# Designing a nanobody against a Perkinsus marinus membrane protein

The target is the putative membrane associated progesterone receptor from Perkinsus marinus.

Target sequence, possibly a single domain: MTIPTKAGWTAAELSAYDGSNDTPILIGVKGKVYNVWTRPDFYGPGGGYHVFAGRDASRLLAKGILDEADDNGEELNKHELEQLDDWAQMFESKYPYVGTLAE

Starting nanobody, numbered sequentially like the target: QVQLVESGGSLVQPGGSLRLSCAASGRSLSNYIMGWFRQAPGKEREFVAAISRSGGSVNYADSAKGRFTLSRDNTKNTVYLQMNSLKPDDTAVYYCAAELAMKVYRFEELYLYWGQGTQVTVSS

Backbone model:
Amino acid sequence: MTIPTKAGWTAAELSAYDGSNDTPILIGVKGKVYNVWTRPDFYGPGGGYHVFAGRDASRLLAKGILDEADDNGEELNKHELEQLDDWAQMFESKYPYVGTLAE
Amino acid sequence: QVQLVESGGSLVQPGGSLRLSCAASGRSLSNYIMGWFRQAPGKEREFVAAISRSGGSVNYADSAKGRFTLSRDNTKNTVYLQMNSLKPDDTAVYYCAAELAMKVYRFEELYLYWGQGTQVTVSS
């Protein structure tokens, strides 16, 4: 599946791309957006990481949580930011970049 | 960041036993799923075993079931792979790896942190 590269993906736009009904699967990580279509077994409906699909997953990835209810809302500490950086490097190395998150 | 260091790799005869250790520094392992992978010469790296964050669930590759036991001691920030009934086909570099997810998966691309490996050789 092909998605044109775009600046300023909004939360509303991303939410349409969670792999439901065979849409592309887009995940926001550290200000960038990636197409993870090649791994629907991870990120698609029923996958163990589906909670990241169609959204900015930065806080979940930084905190290592799979449920938004477990996010206490506090600022990311130094270790959480380091973990986010490692995840960002992994996504950049493995998945097509398709733009930036809107601020 | 997590630094992982494997130890315990050695030369052993077929039928023998080894215990591999993976010690972590930088962060507590209590928040990570821990896995072991191995790579034999000329082959792709393959999954061996992974253990949940609490230690309550362990997933083994078919080649390891009944022979290998994966455990963790979070107070020592270490995981252990007890390898019994070793066969020449078990010869490989064994890597310890850490994953943040709540679910145990067998896919190496989900593991963020990796050790440098320890050599296990099973030879008559």
């Amino acid at each position: 599946m092909t998605i044109p590269t775009k600046a300023g993906w909004t939360a509303a736009e991303l939410s349409a791309y969670d792999g439901s009904n065979d849409t592309p699967i887009l995940i926001g990580v550290k200000g960038k957006v990636y197409n993870v279509w090649t791994r629907p077994d991870f990120y698609g409906p029923g996958g163990g990481y589906h909670v990241f699909a169609g959204r900015d997953a930065s806080r979940l990835l930084a905190k290592g949580i799979l449920d938004e209810a477990d996010d206490n809302g506090e600022e990311l500490n130094k270790h959480e930011l380091e973990q986010l950086d490692d995840w960002a490097q992994m996504f950049e190395s493995k998945y097509p970049y398709v733009g930036t998150l809107a601020e | 960041q997590v630094q992982l260091v494997e130890s315990g790799g050695s030369l052993v005869q077929p039928g023998g036993s080894l215990r591999l250790s993976c010690a972590a520094s930088g962060r507590s392992l209590s928040n990570y799923i821990m896995g072991w992978f191995r790579q034999a010469p000329g082959k792709e790296r393959e999954f061996v075993a992974a253990i949940s964050r609490s230690g309550g669930s362990v997933n083994y590759a078919d080649s390891a079931k009944g022979r290998f036991t994966l455990s963790r001691d979070n107070t020592k920030n270490t995981v252990y792979l007890q390898m019994n009934s070793l066969k020449p086909d078990d010869t490989a570099v064994y890597y310890c790896a850490a994953e943040l997810a709540m679910k145990v998966y067998r896919f190496e691309e989900l593991y963020l942190y990796w050790g440098q490996g320890t050599q296990v050789t099973v030879s008559s």

Every structure and binding outcome here is a computer prediction rather than a measurement.

## Step 1: G26S and Y113E

The G26S/Y113E variant is predicted to bind worse than the starting sequence. Gly26, in CDR1, has no lasting target contact, while Tyr113, in CDR3, hydrogen-bonds to the target's Asp86. Glutamate would put like charges together there, which may be why the variant cannot be placed reliably. The parent sequence stays.

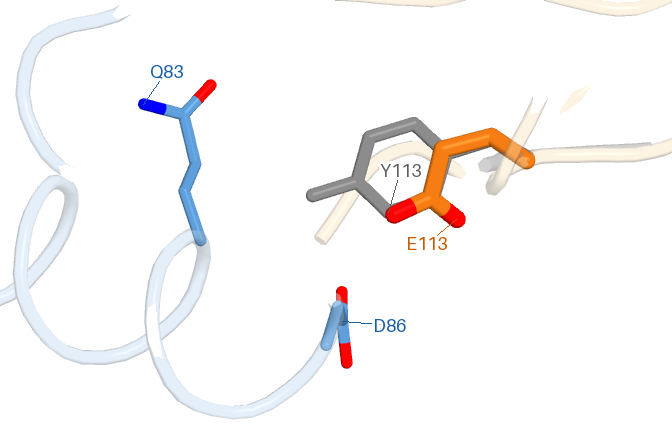
Y113E overlaid on the earlier pose near Gln83 and Asp86, with the old side chain gray, the new one orange and target residues blue. These views use one predicted model apiece and draw its polar contacts as dashes; the discussion ignores those that don't recur across predictions.

## Step 2: L100I and A101G

Flagging L100I with A101G: probably far tighter than the parent sequence. In CDR3, Leu100 touches the target's Trp87, whereas Ile100 also reaches Asp86 and Met90 on the same helix. Ala101 rests against the target's Tyr49, which Gly101 only grazes.

The binder also gains a backbone hydrogen bond from Met102 to Tyr49 and a contact from Leu110 to Trp87. A branched side chain beside a flexible glycine may let the loop settle more snugly. Both swaps carry forward.

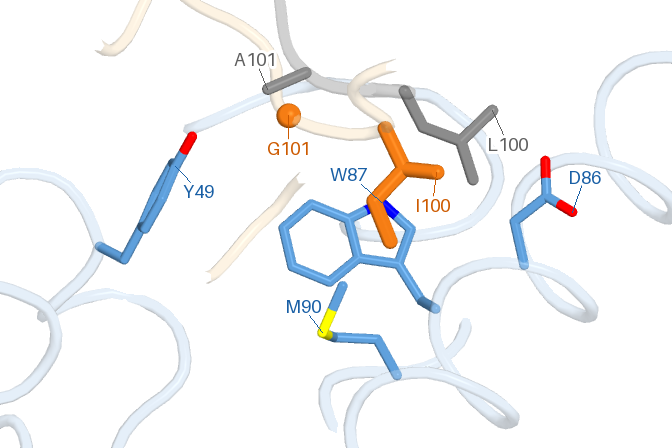
L100I and A101G, with the old binder overlaid on the new pose, beside the target's Tyr49, Asp86, Trp87 and Met90.

## Step 3: R27I and G101P

Modelled binding suffers badly with R27I and G101P, and we drop both. In the parent sequence, Arg27 of CDR1 lies against the target's Glu82 and forms a salt bridge with Asp86. Isoleucine cannot pair with an acid, and proline would stiffen CDR3 near the target's Tyr49 and Trp87. Either could explain why no dependable pose emerges.

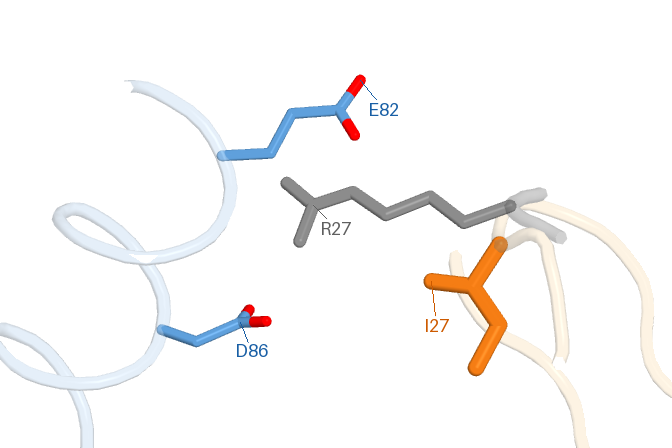
R27I overlaid on the earlier pose, beside the target's Glu82 and Asp86.

## Step 4: Y32R and Y105F

The Y32R/Y105F variant is expected to bind far worse, so the parent sequence stands. Tyr32, in CDR1, leans on the target's Asp86 and hydrogen-bonds to it, while Tyr105, in CDR3, touches the target's Tyr49. Phenylalanine keeps the ring, so arginine is the more drastic change, but the variant's placement is too uncertain to assign blame.

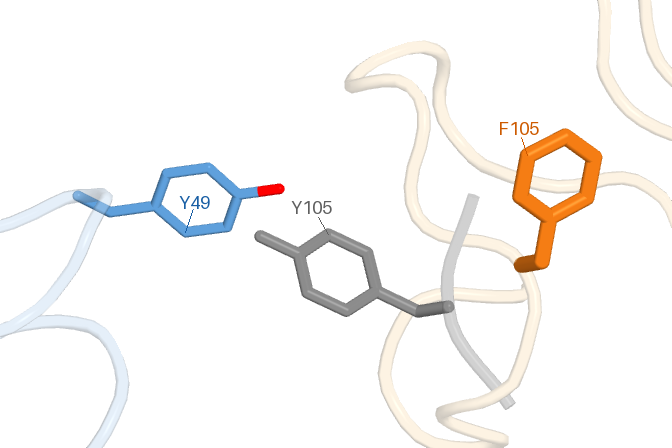
Y105F beside the target's Tyr49.

## Step 5: S28R and M102F

S28R with M102F comes out as probably tighter than the parent sequence, and both swaps stay. Neither serine nor arginine at CDR1 position 28 holds a target contact. In CDR3, Phe102 keeps methionine's backbone hydrogen bond to the target's Tyr49 and its contacts with Tyr49, Gly64 and Trp87, but loses Phe52, Leu61 and Leu66.

Elsewhere, the binder's Gln1 gains a hydrogen bond to Gln89, and its Glu109 leaves Tyr95. A rigid ring may suit this aromatic patch, though the contacts alone do not explain the gain.

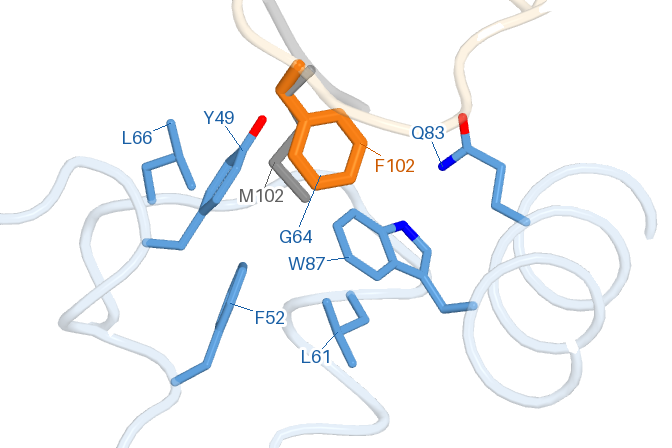
M102F among the target's Tyr49, Phe52, Leu61, Gly64, Leu66 and Trp87.

## Step 6: Y105E and F107G

Y105E and F107G together help predicted binding and join the parent sequence. Tyr105 touches the target's Phe42 and Tyr49, while Glu105 keeps only Phe42. Phe107 also touches Phe42, but Gly107 has no lasting contact. The binder's Glu109 regains Tyr95, and its Lys103 loses Gly48.

Shedding these rings may give CDR3 room to adjust, and extra negative charge may suit the target's nearby Arg39, although Glu105 forms no salt bridge.

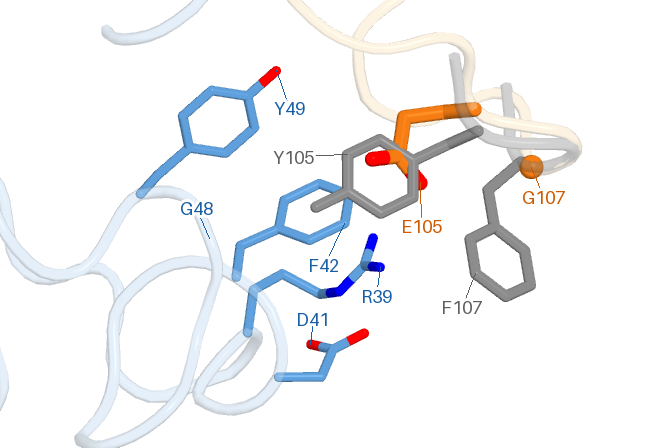
Y105E and F107G near the target's Arg39, Phe42, Gly48 and Tyr49.

## Step 7: K103I and L110T

The K103I/L110T variant probably binds far worse, and we discard it. Ile103 keeps lysine's backbone hydrogen bond to the target's Tyr49 and adds contacts with Gly48, Tyr49 and Leu66. However, Leu110 spans the target's Phe42, Tyr49 and Trp87, and Thr110 reaches only Phe42. The binder's Glu109 also loses Tyr95. Threonine seems too short and polar for this aromatic cluster.

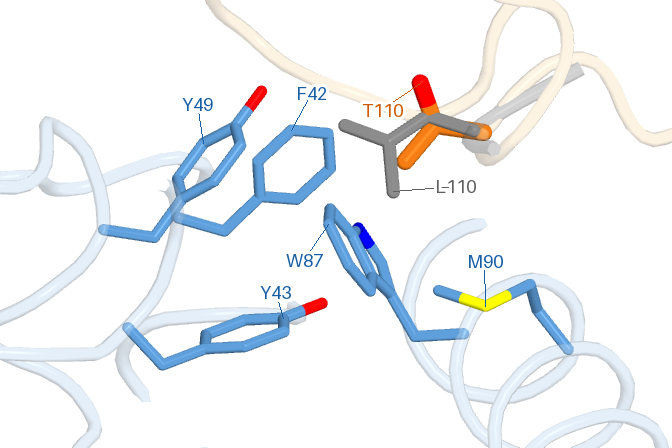
L110T among the target's Phe42, Tyr43, Tyr49, Trp87 and Met90.

## Step 8: Y32N and I100Y

Flagging Y32N with I100Y: probably far looser than the parent sequence, which we keep. Asparagine may be too short to copy Tyr32's hydrogen bond to the target's Asp86. Ile100 nestles against the target's Asp86, Trp87 and Met90, with a backbone hydrogen bond to Trp87, and tyrosine could crowd that spot. The variant has no trustworthy pose to check either idea against.

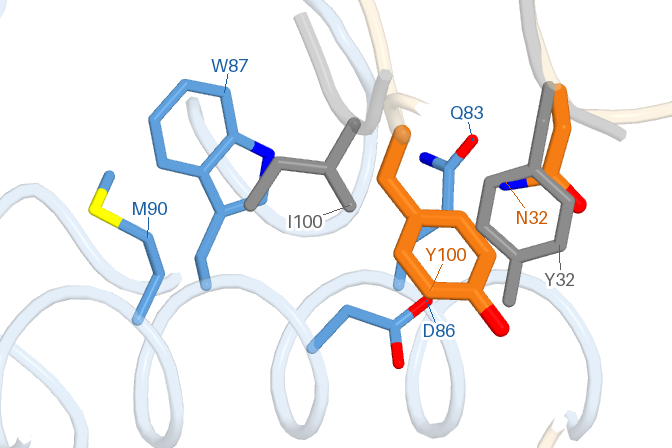
I100Y and Y32N overlaid on the earlier pose, beside the target's Gln83, Asp86, Trp87 and Met90.

## Step 9: R53S and L110T

Computed binding drops sharply with R53S and L110T, so neither stays. Arg53, in CDR2, hydrogen-bonds to the target's Gln83, a link the shorter serine loses. Thr110 merely brushes the aromatic cluster that leucine fills. The binder's Phe102 picks up Phe52 and Leu61, while its Glu109 loses Tyr95. A second setback with L110T casts suspicion on threonine, though it never appears alone.

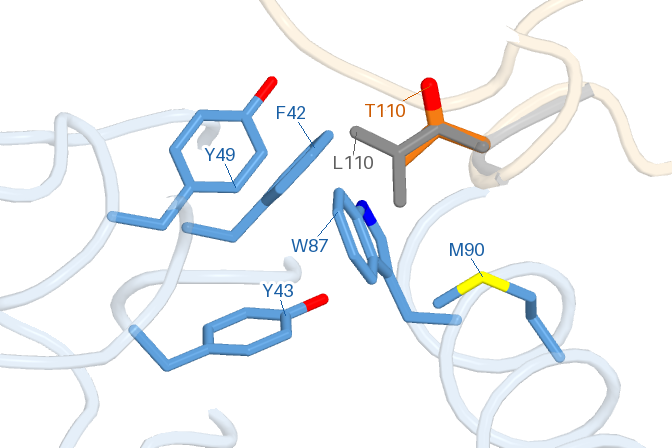
L110T beside the target's Phe42, Tyr43, Tyr49, Trp87 and Met90.

## Step 10: I100L and F102E

The I100L/F102E variant is predicted to bind worse and is set aside. Leu100 touches the same target residues as isoleucine but lacks the backbone hydrogen bond to Trp87. Glu102 keeps its backbone bond to the target's Tyr49 and its contacts with Gly64 and Leu66, yet no longer nestles against Tyr49 or Trp87. The binder's Arg53 also releases Gln83. A charge is likely a poor match for the greasy patch around Phe102.

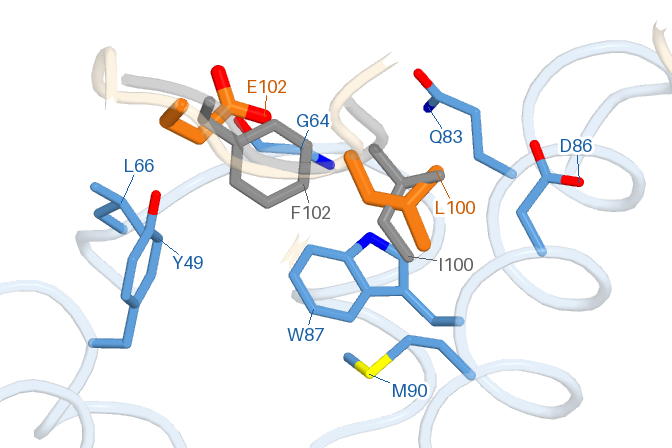
F102E and I100L near the target's Tyr49, Gly64, Leu66, Asp86, Trp87 and Met90.

## Step 11: Y32D and E105D

Y32D with E105D looks far looser than the parent sequence in the prediction, so we move on without them. Asp32 loses tyrosine's hold on the target's Asp86, plausibly through shorter reach and charge repulsion. Asp105 only skims the target's Phe42, which glutamate lies against. The binder's Arg27 loses its contact with Glu82 and its Glu109 loses Tyr95, although Phe102 gains Phe52 and Leu61.

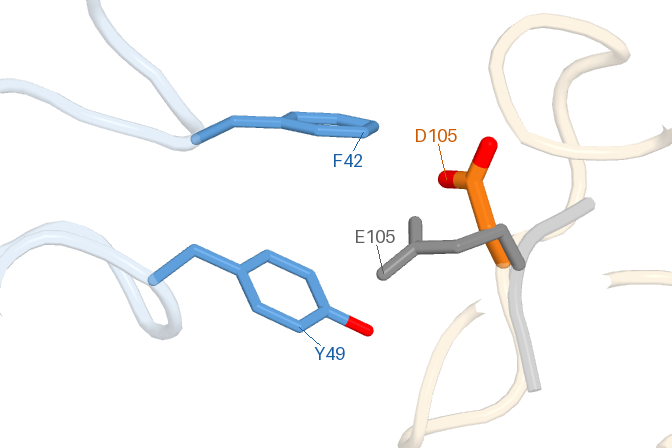
E105D beside the target's Phe42 and Tyr49.

## Step 12: I100Y and E105Y

Predicted binding is badly hurt by I100Y with E105Y, and the parent sequence remains. As in step 8, a variant with Tyr100 cannot be placed with confidence. Tyr105 replaces glutamate beside the target's Phe42, where earlier designs accommodated it. That points toward excess bulk at position 100, against the target's Trp87 helix, without proving it.

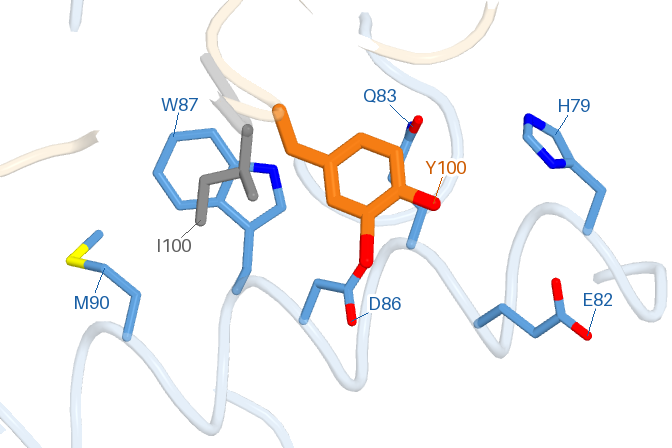
I100Y beside the target's Gln83, Asp86, Trp87 and Met90.

## Step 13: R27L and Y32M

The R27L/Y32M variant is expected to bind far worse, and we reject it. Arg27 hydrogen-bonds to the backbone of the target's Glu82, and both Arg27 and Tyr32 make polar links to the target's Asp86. Leucine and methionine can replace none of these, which may be why the pose becomes uncertain.

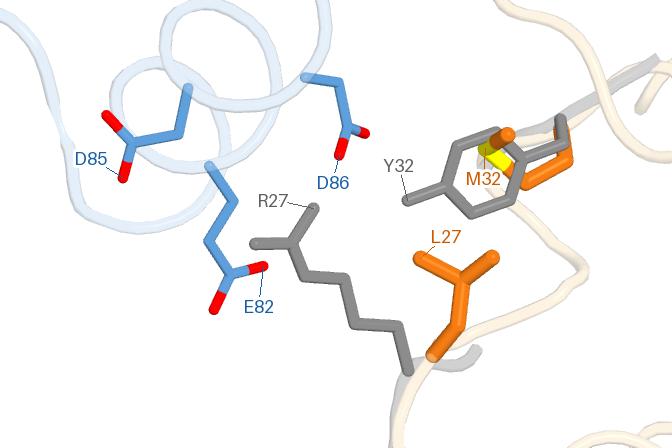
R27L and Y32M overlaid on the earlier pose, beside the target's Glu82, Asp85 and Asp86.

## Step 14: R27L and F102I

Flagging R27L with F102I: probably looser than the parent sequence, so neither carries forward. Leu27 gives up arginine's links to the target's Glu82 and Asp86. Ile102 keeps phenylalanine's contacts apart from the target's Trp87, perhaps for lack of reach. The hydrogen bonds from the binder's Arg53 to Gln83 and from its Ile100 backbone to Trp87 also disappear.

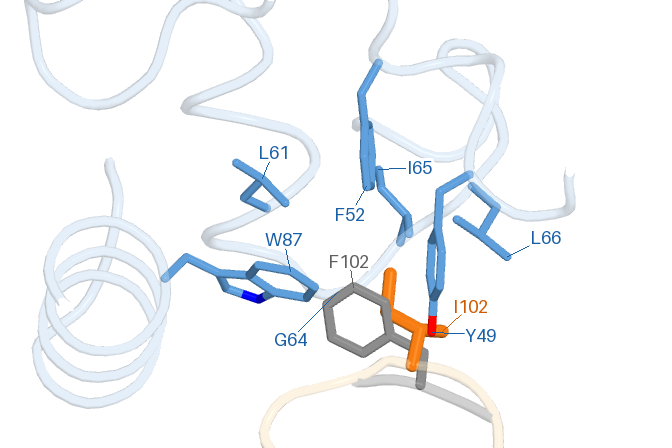
F102I among the target's Tyr49, Gly64, Leu66 and Trp87.

## Step 15: I100L and L110P

Modelled binding falls steeply with I100L and L110P, and both are dropped. No reliable pose emerges. Earlier designs accommodate Leu100 against the target's Trp87, so proline is the likelier culprit. It would constrain CDR3 and remove the leucine that bridges the target's Phe42, Tyr49 and Trp87.

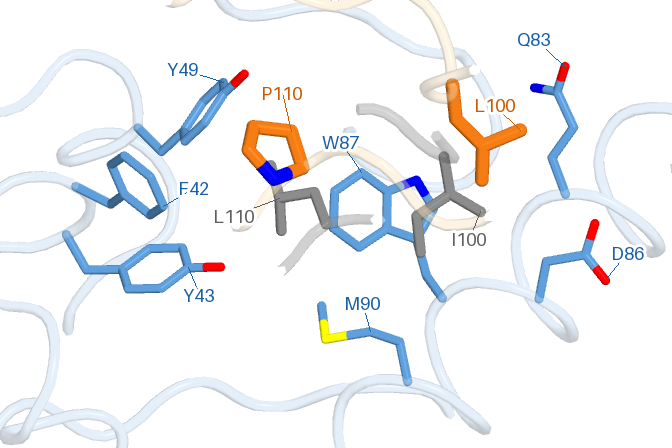
L110P and I100L near the target's Phe42, Tyr49, Asp86, Trp87 and Met90.

## Step 16: R27G and E105P

The R27G/E105P variant probably binds far worse, leaving the parent sequence unchanged. Gly27 loses the target's Glu82 and Asp86, and Pro105 loses the target's Phe42. The binder's Phe102 gains Phe52, but its Glu109 slips from Tyr95. The missing salt bridge and a stiffer CDR3 could both contribute.

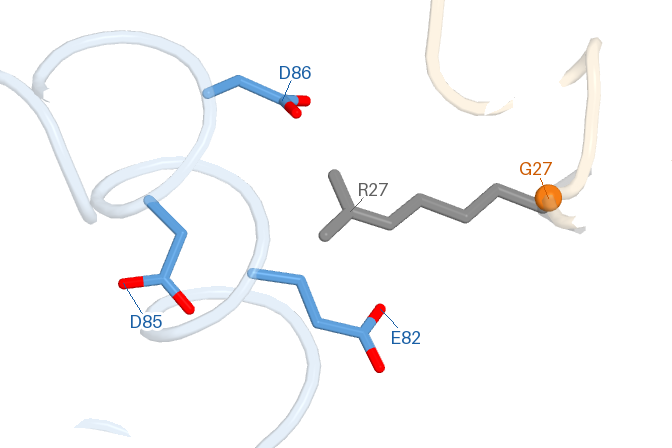
R27G beside the target's Glu82, Asp85 and Asp86.

## What this target wants

The best design comes from step 6 and carries S28R, L100I, A101G, M102F, Y105E and F107G. It is predicted to bind far better than the start, with moderate confidence in its interface.

Final sequence: QVQLVESGGSLVQPGGSLRLSCAASGRRLSNYIMGWFRQAPGKEREFVAAISRSGGSVNYADSAKGRFTLSRDNTKNTVYLQMNSLKPDDTAVYYCAAEIGFKVERGEELYLYWGQGTQVTVSS

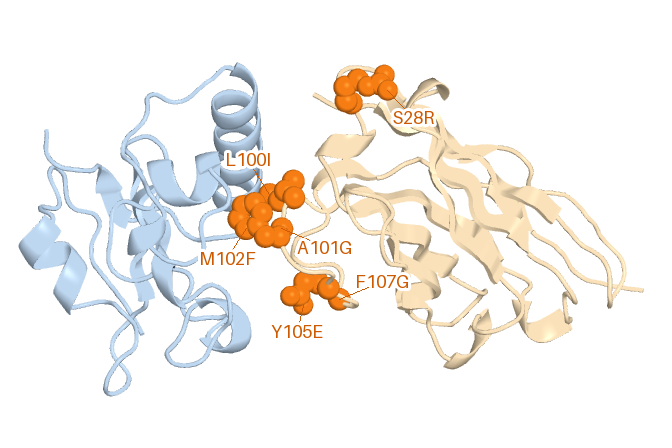
The final complex, with the target pale blue, the binder pale orange and side chains that differ from the start as orange spheres.

Because the swaps come in pairs, preferences at single positions are inferences. Along the target's acidic helix, the predictions favor long side chains that donate hydrogen bonds. The binder's Arg27, Tyr32 and Tyr113 converge on Asp86, and its Arg53 reaches Gln83. Every variant replacing one of them fares worse.

Around the target's Phe42, Tyr49 and Trp87, they favor well-fitted hydrophobic residues in CDR3: branched Ile100 beside a small Gly101, aromatic Phe102, and Leu110. The binder's backbone at 102 and 103 hydrogen-bonds to Tyr49. At the edge, Glu105 with Gly107 is preferred to the original rings, and Glu109, never varied, forms a salt bridge with the target's Arg39.

The predictions argue against acids facing the target's Asp86 and, in the binder, against tyrosine at 100, a charge at 102, threonine at 110 and proline at 101, 105 or 110.